Shaping a minibinder for a bacterial GTP-binding protein

A phenylalanine sits on a loop of our target, just before a strand begins, offering its aromatic ring to a partner. The target is a GTP-binding protein from Pseudomonadota, possibly a single domain of it, and the binder has 64 residues, with two helices joined by a loop. Every structure and outcome here comes from computation, not measurement.

Target sequence: GLLGVGAESEVHIDGRKTHHDHHDGEDDDHDHDAFDSISIKLPQADEAVLLKALTQLVVQHGILRVKGFAAIPGKPMRMLIQGVGTRFDKHFDRAWRTDEERLTNLVLIGQELDAAALEAQLNAAIAG

Starting binder: MSPAERELRRMLRKFLRHQRNADEYLRERGYEFDEGYERWEREDIEYFIRRFRPRIERRYRRLQ

The two are predicted to dock like this:
Amino acid sequence: GLLGVGAESEVHIDGRKTHHDHHDGEDDDHDHDAFDSISIKLPQADEAVLLKALTQLVVQHGILRVKGFAAIPGKPMRMLIQGVGTRFDKHFDRAWRTDEERLTNLVLIGQELDAAALEAQLNAAIAG
Amino acid sequence: MSPAERELRRMLRKFLRHQRNADEYLRERGYEFDEGYERWEREDIEYFIRRFRPRIERRYRRLQ
Repeated sequence: GLLGVGAESEVHIDGRKTHHDHHDGEDDDHDHDAFDSISIKLPQADEAVLLKALTQLVVQHGILRVKGFAAIPGKPMRMLIQGVGTRFDKHFDRAWRTDEERLTNLVLIGQELDAAALEAQLNAAIAG
Repeated sequence: MSPAERELRRMLRKFLRHQRNADEYLRERGYEFDEGYERWEREDIEYFIRRFRPRIERRYRRLQ
């Protein structure tokens, strides 16, 4: 898990690169097409507003994949979200548990991602 | 197998590793995968190839 508590920090999920880079190519000096993954926590947001914001983010920043779940106001169910490019699928999977904080938690995968900028853009878009 | 295809496959493996890490992070938060996982993985691969193959082929396209 990540530290997580404050919720406003930028968080990188680089997959614990410290000890599992076993299959790197040996013929290349370096891989200049490295990928980043980041996690973002957002407050509850209207479903349509959230999906519009995510779509714009994907187009503007070349996001390859979106995965996670969202907290939709007025809905006691958690919404699973998946995106490949600008194609999104969503559905409610289960009710929020009483020990869960109702917030949106997403992982974005792409290249050269600026976690702070992406988080700021999403928060601005859903805050209205 | 061409050098460009070999590099594309190497990049794809790294991309899918990031997806596995994301899945693990989300699973710790109660996210579970159901039907459609294989369909989404296939779409991931197709989208990845469409985005990166032209760029990689250009990089390895030596008129030699």

Each step edits the parent, the best design so far. Edits are always to the binder.

1. Problem: On helix 1, R10 has no lasting target contact, while A22 rests on target V107. Say whether R10Q with A22R hurts or helps predicted binding. Solution: Hurts, greatly. R22 keeps that contact, reaches target S37 and hydrogen-bonds to target S39, but the binder shifts. A long arginine may crowd a spot that fits alanine.

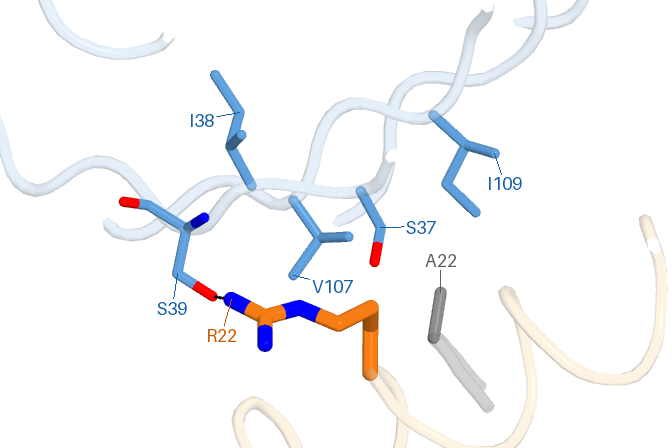
A22R is shown with the old side chain gray, the new one orange, and target residues including S37, S39 and V107 blue. Dashes in these pictures mark polar contacts in a single prediction; the description keeps to bonds found in a majority of the models.

2. Problem: R13 makes no steady contact; Y25 lies on target S39 and V107 and hydrogen-bonds to target N105. Does R13L with Y25Q help or hurt? Solution: Hurts, the prediction says. Q25 offers only a hydrogen bond to target S39, and the binder moves. Losing the ring's packing probably outweighs a new salt bridge from binder R39 to target D89.

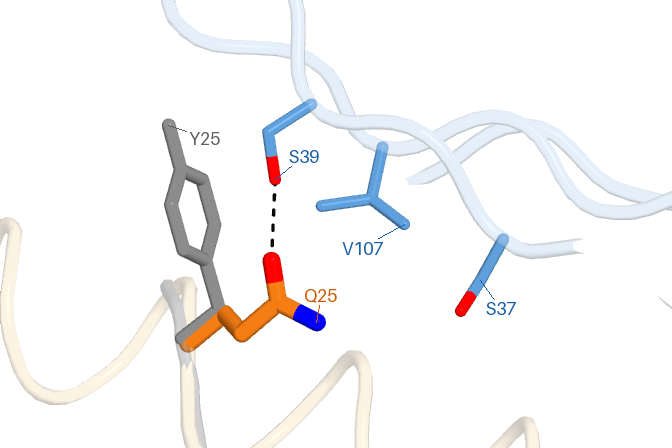
Y25Q appears beside target S37, S39 and V107, with the old binder overlaid on the new pose.

3. Problem: Loop residue E32 grazes target L80, and F52 on helix 2 packs against target F35, L64 and Q111. Weaker or stronger: the binder with E32F and F52L? Solution: Weaker, as modelled. F32 still only grazes, and L52 retains just target F35. Leucine seems too small to span the patch the ring covers.

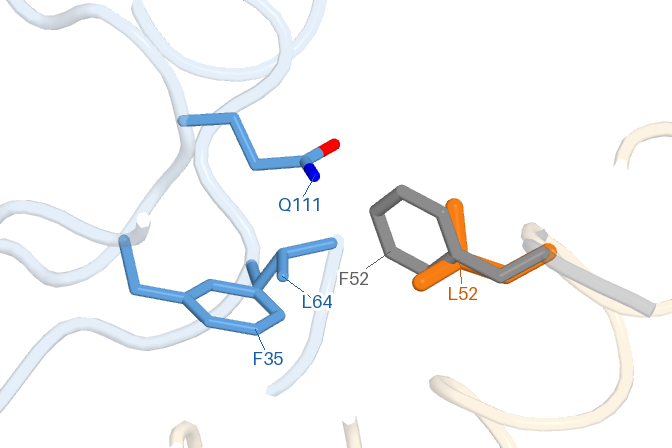
F52L is shown near target F35, L64 and Q111.

4. Problem: R10 is free of the target, E43 forms a salt bridge with target R87, and F52 covers target F35, L64 and Q111. Tell me whether R10Y, E43D and F52W leave predicted binding better or worse than the parent's. Solution: Much worse. D43 preserves the bridge, but W52 touches only target Q111. The larger ring may not fit against the two hydrophobic residues.

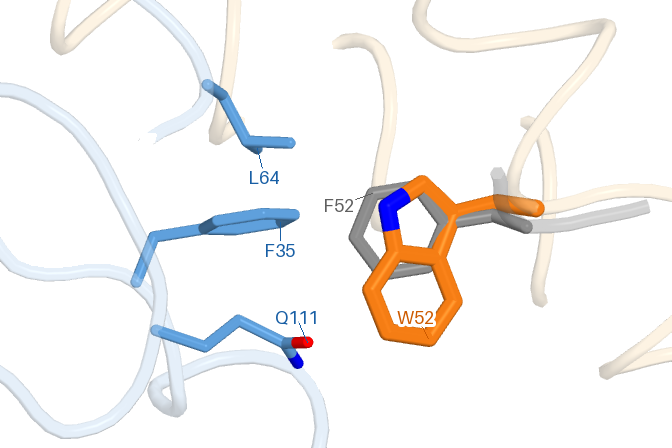
F52W is shown near target F35, L64 and Q111.

5. Problem: M11 touches target D33 and F35; F15 touches target F35, L64 and I109; W40 lies across target Q82, G83, V84 and D89. Do M11R, F15L and W40A make the association less stable? Solution: Yes, it is predicted to be less stable. R11 forms a salt bridge with target D33, L15 keeps only target F35, and A40 scarcely reaches the surface as the binder shifts. Tryptophan's broad face suits a patch left open by glycine, so its loss is a plausible cause, though not an isolated one.

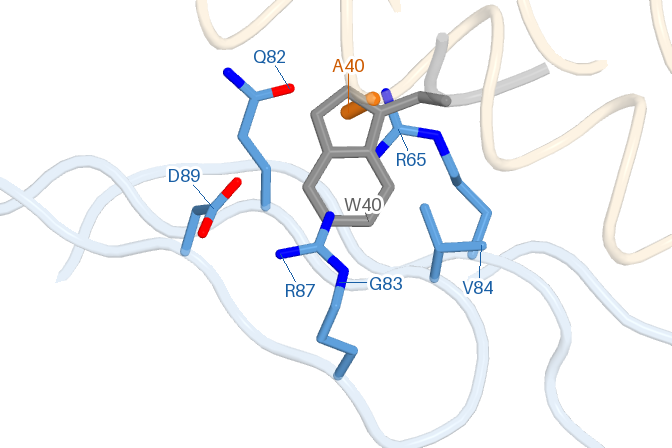
W40A is shown with target residues including Q82, G83, V84 and D89.

6. Problem: F15 and W40 hold those same contacts, and Y47 leans on target L64, V84 and G85. Might the F15L, W40G, Y47R variant be expected to bind more poorly? Solution: Yes, poorer binding is expected. L15 again keeps only target F35, G40 loses contact, and R47 approaches the positive target R87, whose bridge to binder E43 breaks in the shifted pose. Lost aromatic packing and charge repulsion may both contribute.

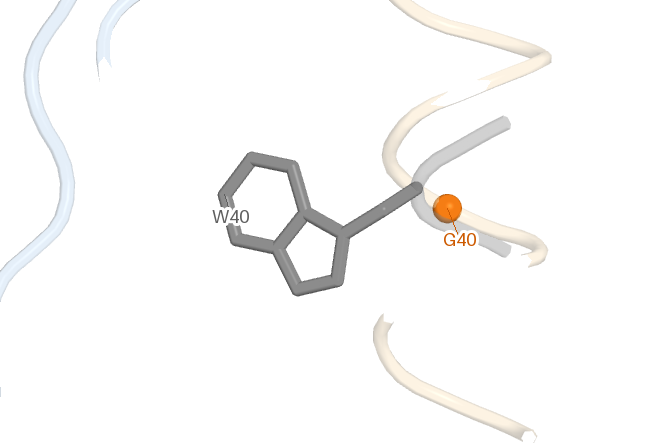
W40G is shown with the old binder overlaid on the new pose and no target residue near enough to draw.

7. Problem: On helix 2, E38 and E41 lack steady contacts, while D44 forms a salt bridge with target R65. Say whether E38P, E41S and D44E hurt or help predicted binding. Solution: Neither, so the parent stays. E44 keeps the bridge and also touches target V84. Preserving the charge likely leaves this contact much as it is.

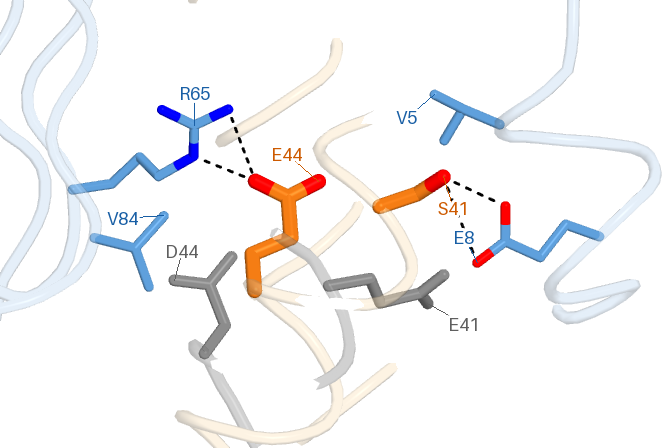
D44E and E41S are shown with target V5, E8, R65 and V84.

8. Problem: F15 sits against target F35, L64 and I109, and G36 on helix 2 has no regular partner. Does F15Q with G36A help or hurt? Solution: Helps, by prediction, and this becomes the parent. Q15 keeps only target F35, while A36 brushes target Q82, D89 and H91. The binder resettles, bringing its Y37 into a hydrogen bond with target K67 and its H18 against target S37. Alanine may steady the helix, or glutamine may permit the new seating; we cannot separate them.

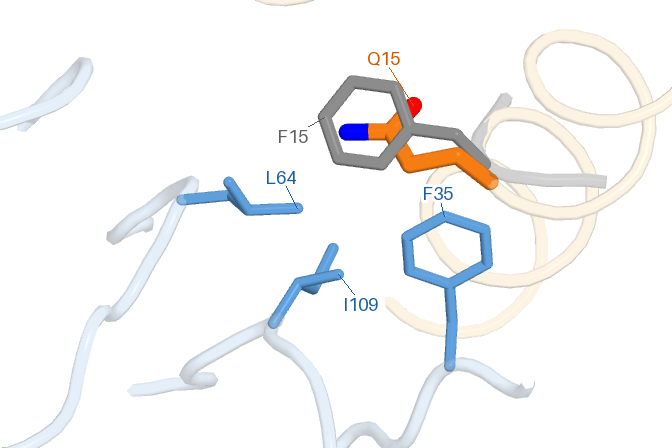
F15Q appears beside target F35, L64 and I109, with the old binder overlaid on the new pose.

9. Problem: Loop residue Y31 now covers target G68, F69 and L80; W40 spans target Q82 to V84 and R87 to D89; F52 meets target L64 and Q111. Weaker or stronger: the binder with Y31V, W40S and F52L? Solution: Far weaker, as computed. The pose changes, V31 misses target G68, S40 merely skims target Q82, and L52 meets only target F35. Shrinking three aromatics together probably removes too much packing.

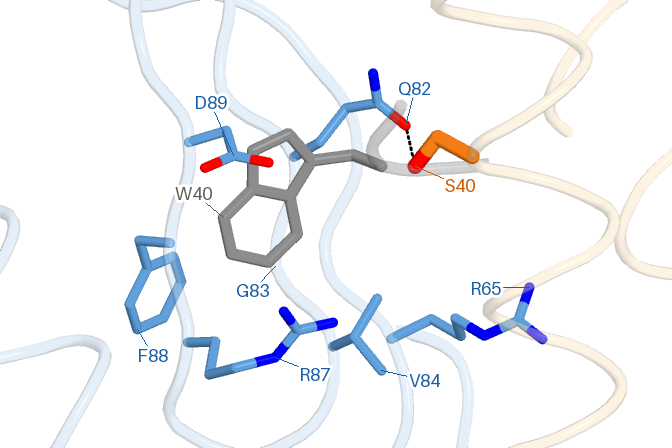
W40S is shown with target residues including Q82, G83, V84 and F88.

10. Problem: The G30 backbone hydrogen-bonds to target R78 and R94, Y31 covers target G68, F69 and L80, and Y37 hydrogen-bonds to target K67. Tell me whether G30P, Y31F and Y37D leave predicted binding better or worse. Solution: Much worse. The binder moves, and all three positions lose steady contact. Proline restricts the backbone and may deny the loop a shape glycine allows, although the other edits could contribute.

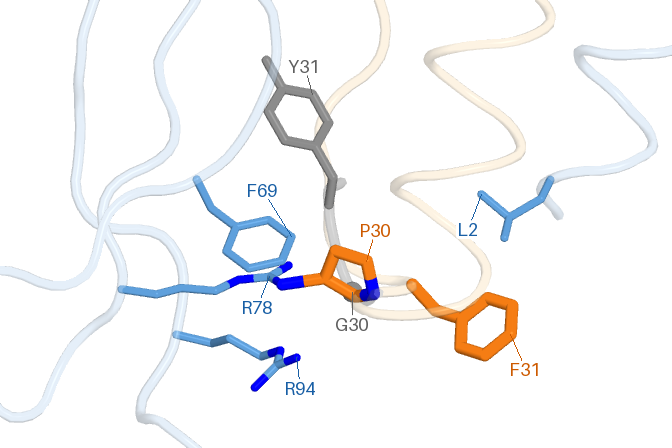
Y31F and G30P appear with target L2, F69, R78 and R94, with the old binder overlaid on the new pose.

11. Problem: M11 rests on target D33 and F35, and E24 has no steady partner. Do M11V and E24Q make the association less stable? Solution: Yes, far less stable in the prediction. Yet V11 touches the same two residues, and binder R55 gains a hydrogen bond to target Q111. The contacts do not explain this loss.

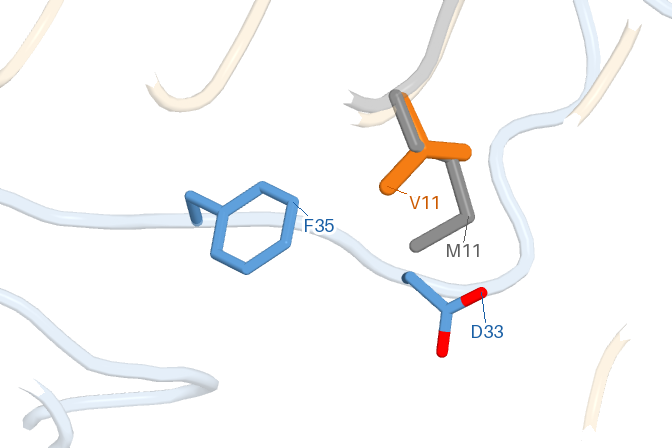
M11V appears beside target D33 and F35, with the old binder overlaid on the new pose.

12. Problem: E24 remains free, and F48 on helix 2 presses on target F35. Might the E24T, F48W variant be expected to bind more poorly? Solution: Yes, much poorer binding is expected. The variant cannot be placed reliably, so its contacts are unknown. Crowding by tryptophan beside target F35 is only a guess.

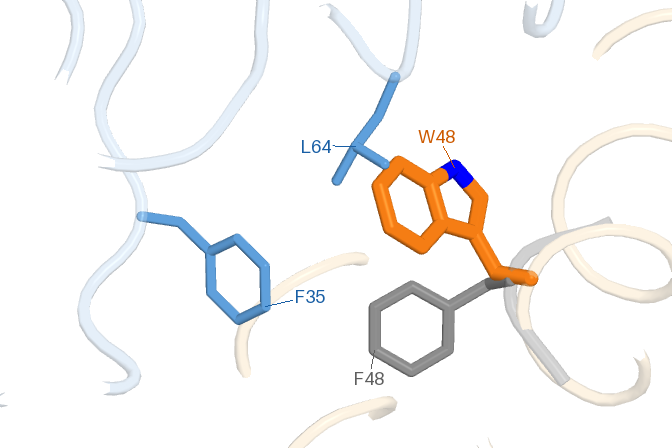
F48W appears near target F35 and L64, with the variant overlaid on the earlier design's pose.

13. Problem: N21 on helix 1 has no lasting contact, while Y37 lies against target K67 and hydrogen-bonds to it. Say whether N21R with Y37D hurts or helps predicted binding. Solution: Helps, and both edits pass into the parent. R21 stays free; D37 forms a salt bridge with target K67 and a hydrogen bond with target Q82, though binder Q19 releases that lysine. Charge pairing is a plausible benefit. The same aspartate finds no partner in step 10, suggesting that it depends on the neighbouring loop.

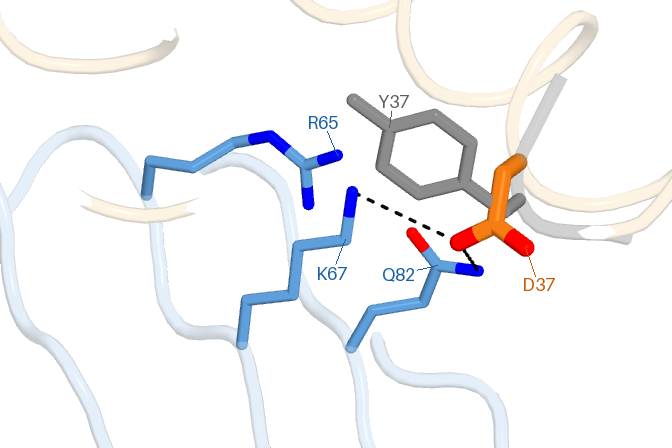
Y37D is shown with target R65, K67 and Q82.

14. Problem: Y31 now rests on target K67, G68 and L80, and F52 on target L64 and Q111. Does Y31V with F52E help or hurt? Solution: Hurts badly, by prediction. In a shifted pose, V31 touches target F69 and L80, while E52 hardly reaches target Q111. A carboxylate likely suits the hydrophobic target L64 poorly, and the smaller loop residue may add to the cost.

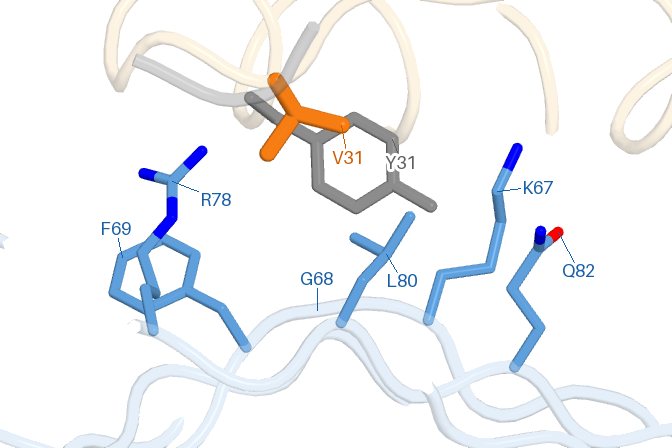
Y31V is shown with target residues including K67, G68, F69 and L80.

15. Problem: M11 touches target D33 and F35, and Y31 sits as before. R51 lies on target G62 and L64, hydrogen-bonding to that glycine's backbone. Weaker or stronger: the binder with M11R, Y31V and R51V? Solution: Weaker, as modelled. R11 turns to hydrogen-bond with target Q111, V31 meets target F69 and L80, and V51 loses contact. With the binder displaced, its positions 11, 14 and 15 all leave target F35, which may explain part of the decline.

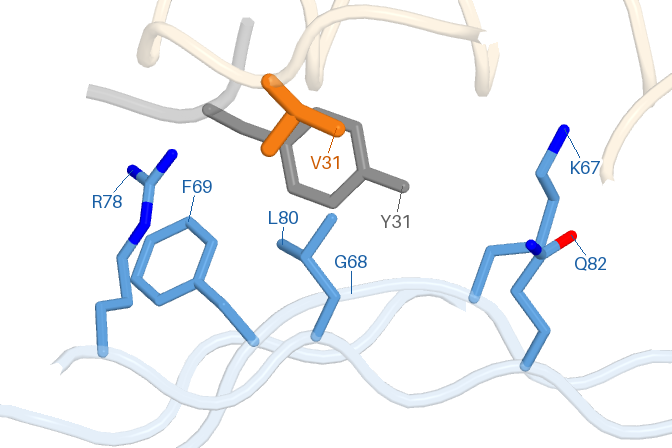
Y31V is shown among target K67, G68, F69, R78, L80 and Q82.

16. Problem: E7 lies near the similarly charged target D31 and D33, and binder Y31 covers target K67, G68 and L80. Tell me whether E7L with Y31L leaves predicted binding better or worse. Solution: Worse. L7 removes the repulsion without gaining a contact, and L31 keeps only target L80 as the pose changes. Any electrostatic relief appears too small to repay the lost ring.

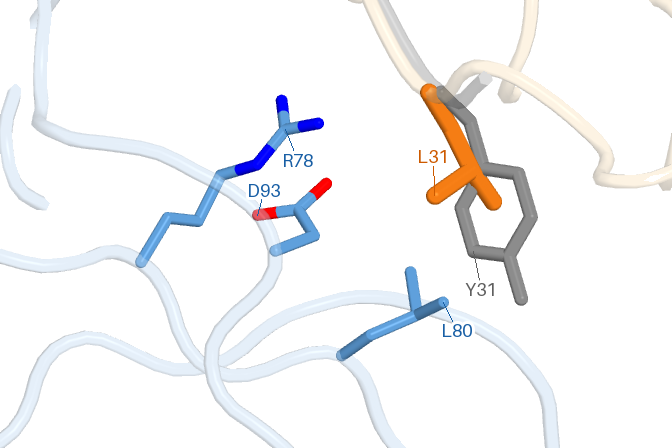
Y31L appears with target R78, L80 and D93, with the old binder overlaid on the new pose.

17. Problem: R51 holds target G62 and L64, and F52 meets target L64 and Q111. Do R51N and F52I make the association less stable? Solution: Yes, predicted stability falls sharply. N51 loses contact and I52 only skims target F35 and Q111. The binder slides, and its K14 leaves target F35. These shorter side chains probably cannot anchor this stretch of helix 2.

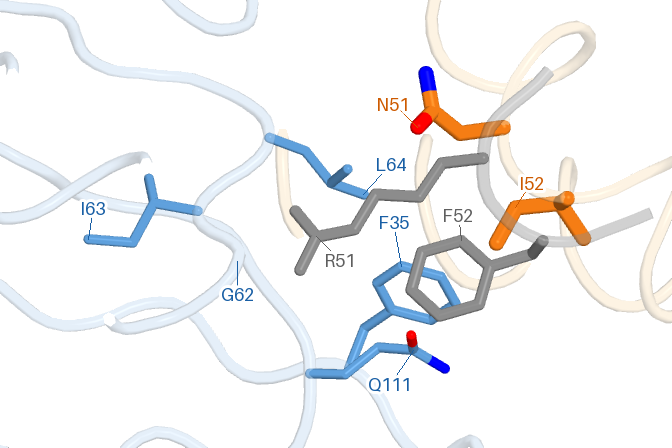
F52I and R51N are shown with target F35, G62, I63, L64 and Q111.

18. Problem: K14 lies on target D33 and F35, R21 is free, and D44 touches target R65, now without a salt bridge. Might the K14R, R21A, D44N variant be expected to bind more poorly? Solution: No; it is expected to bind better, and becomes the parent. R14 and N44 keep the same partners, and A21 stays free. Binder Y25 gains packing against target N105, and binder L26 against target F69. A snugger fit there may help, but no single edit can take the credit.

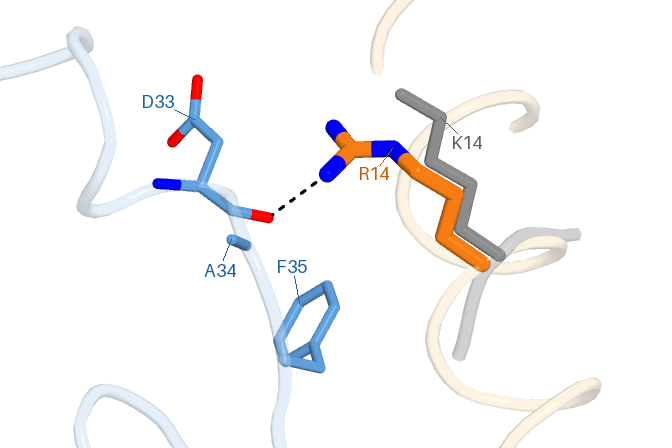
K14R appears beside target D33, A34 and F35, with the old binder overlaid on the new pose.

19. Problem: R14 rests on target D33 and F35, and the G30 backbone hydrogen-bonds to target R78. Say whether R14K with G30P hurts or helps predicted binding. Solution: Hurts, greatly. The binder shifts, K14 just brushes target F35, and P30 loses the hydrogen bond, grazing target R94 and R97 instead. Since earlier parents tolerate K14, proline is the likelier cause, echoing step 10.

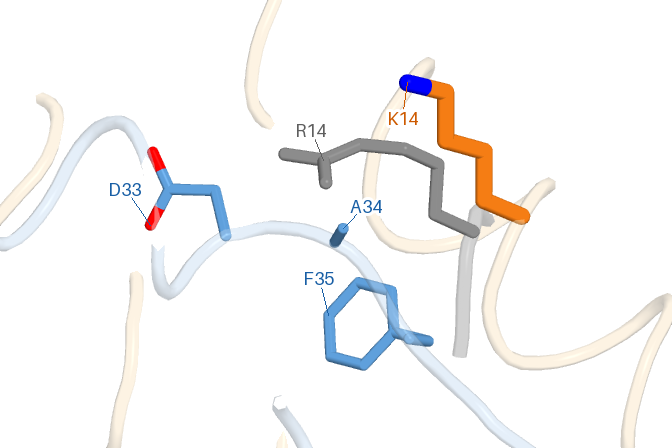
R14K is shown beside target D33, A34 and F35.

The best design comes from step 18 and differs from the start by K14R, F15Q, N21A, G36A, Y37D and D44N. It is predicted to bind far better than the starting binder, with a confidently modelled interface.

Final binder: MSPAERELRRMLRRQLRHQRAADEYLRERGYEFDEADERWERENIEYFIRRFRPRIERRYRRLQ

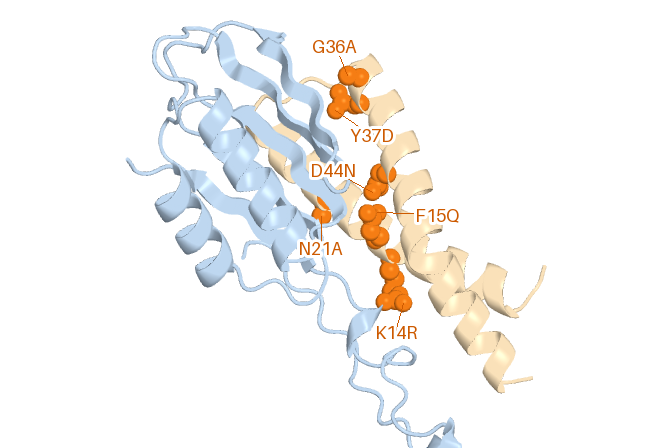
The final complex shows the target in pale blue and the binder in pale orange, with side chains that differ from the start as orange spheres.

So what does this target want? The predictions favor aromatic side chains at several binder positions: Y25 over target S39, N105 and V107; Y31 against target K67, F69 and L80; W40 across target G83 and its neighbours; and Y47, F48 and F52 around target L64 and F35. Binder M11, R14 and Q15 also gather at target F35, so position 15 need not be aromatic. Binder H18 and L26 pack broadly too, but remain untested.

Among polar contacts, the favored design places D23 and D37 at target K67, E43 at target R87, and R51 at the backbone of target G62. Binder position 44 accepts an acid or a neutral amide beside target R65, while G30 offers its backbone to target R78.

The predictions argue against proline at binder position 30, arginine at 22, aliphatic replacements at 31, small residues at 40, shorter ones at 51, tryptophan at 48, and every replacement tried for M11 or F52. Because each step combines edits, these preferences remain inferences, firmest where a position gives the same answer repeatedly, as 31, 40 and 52 do.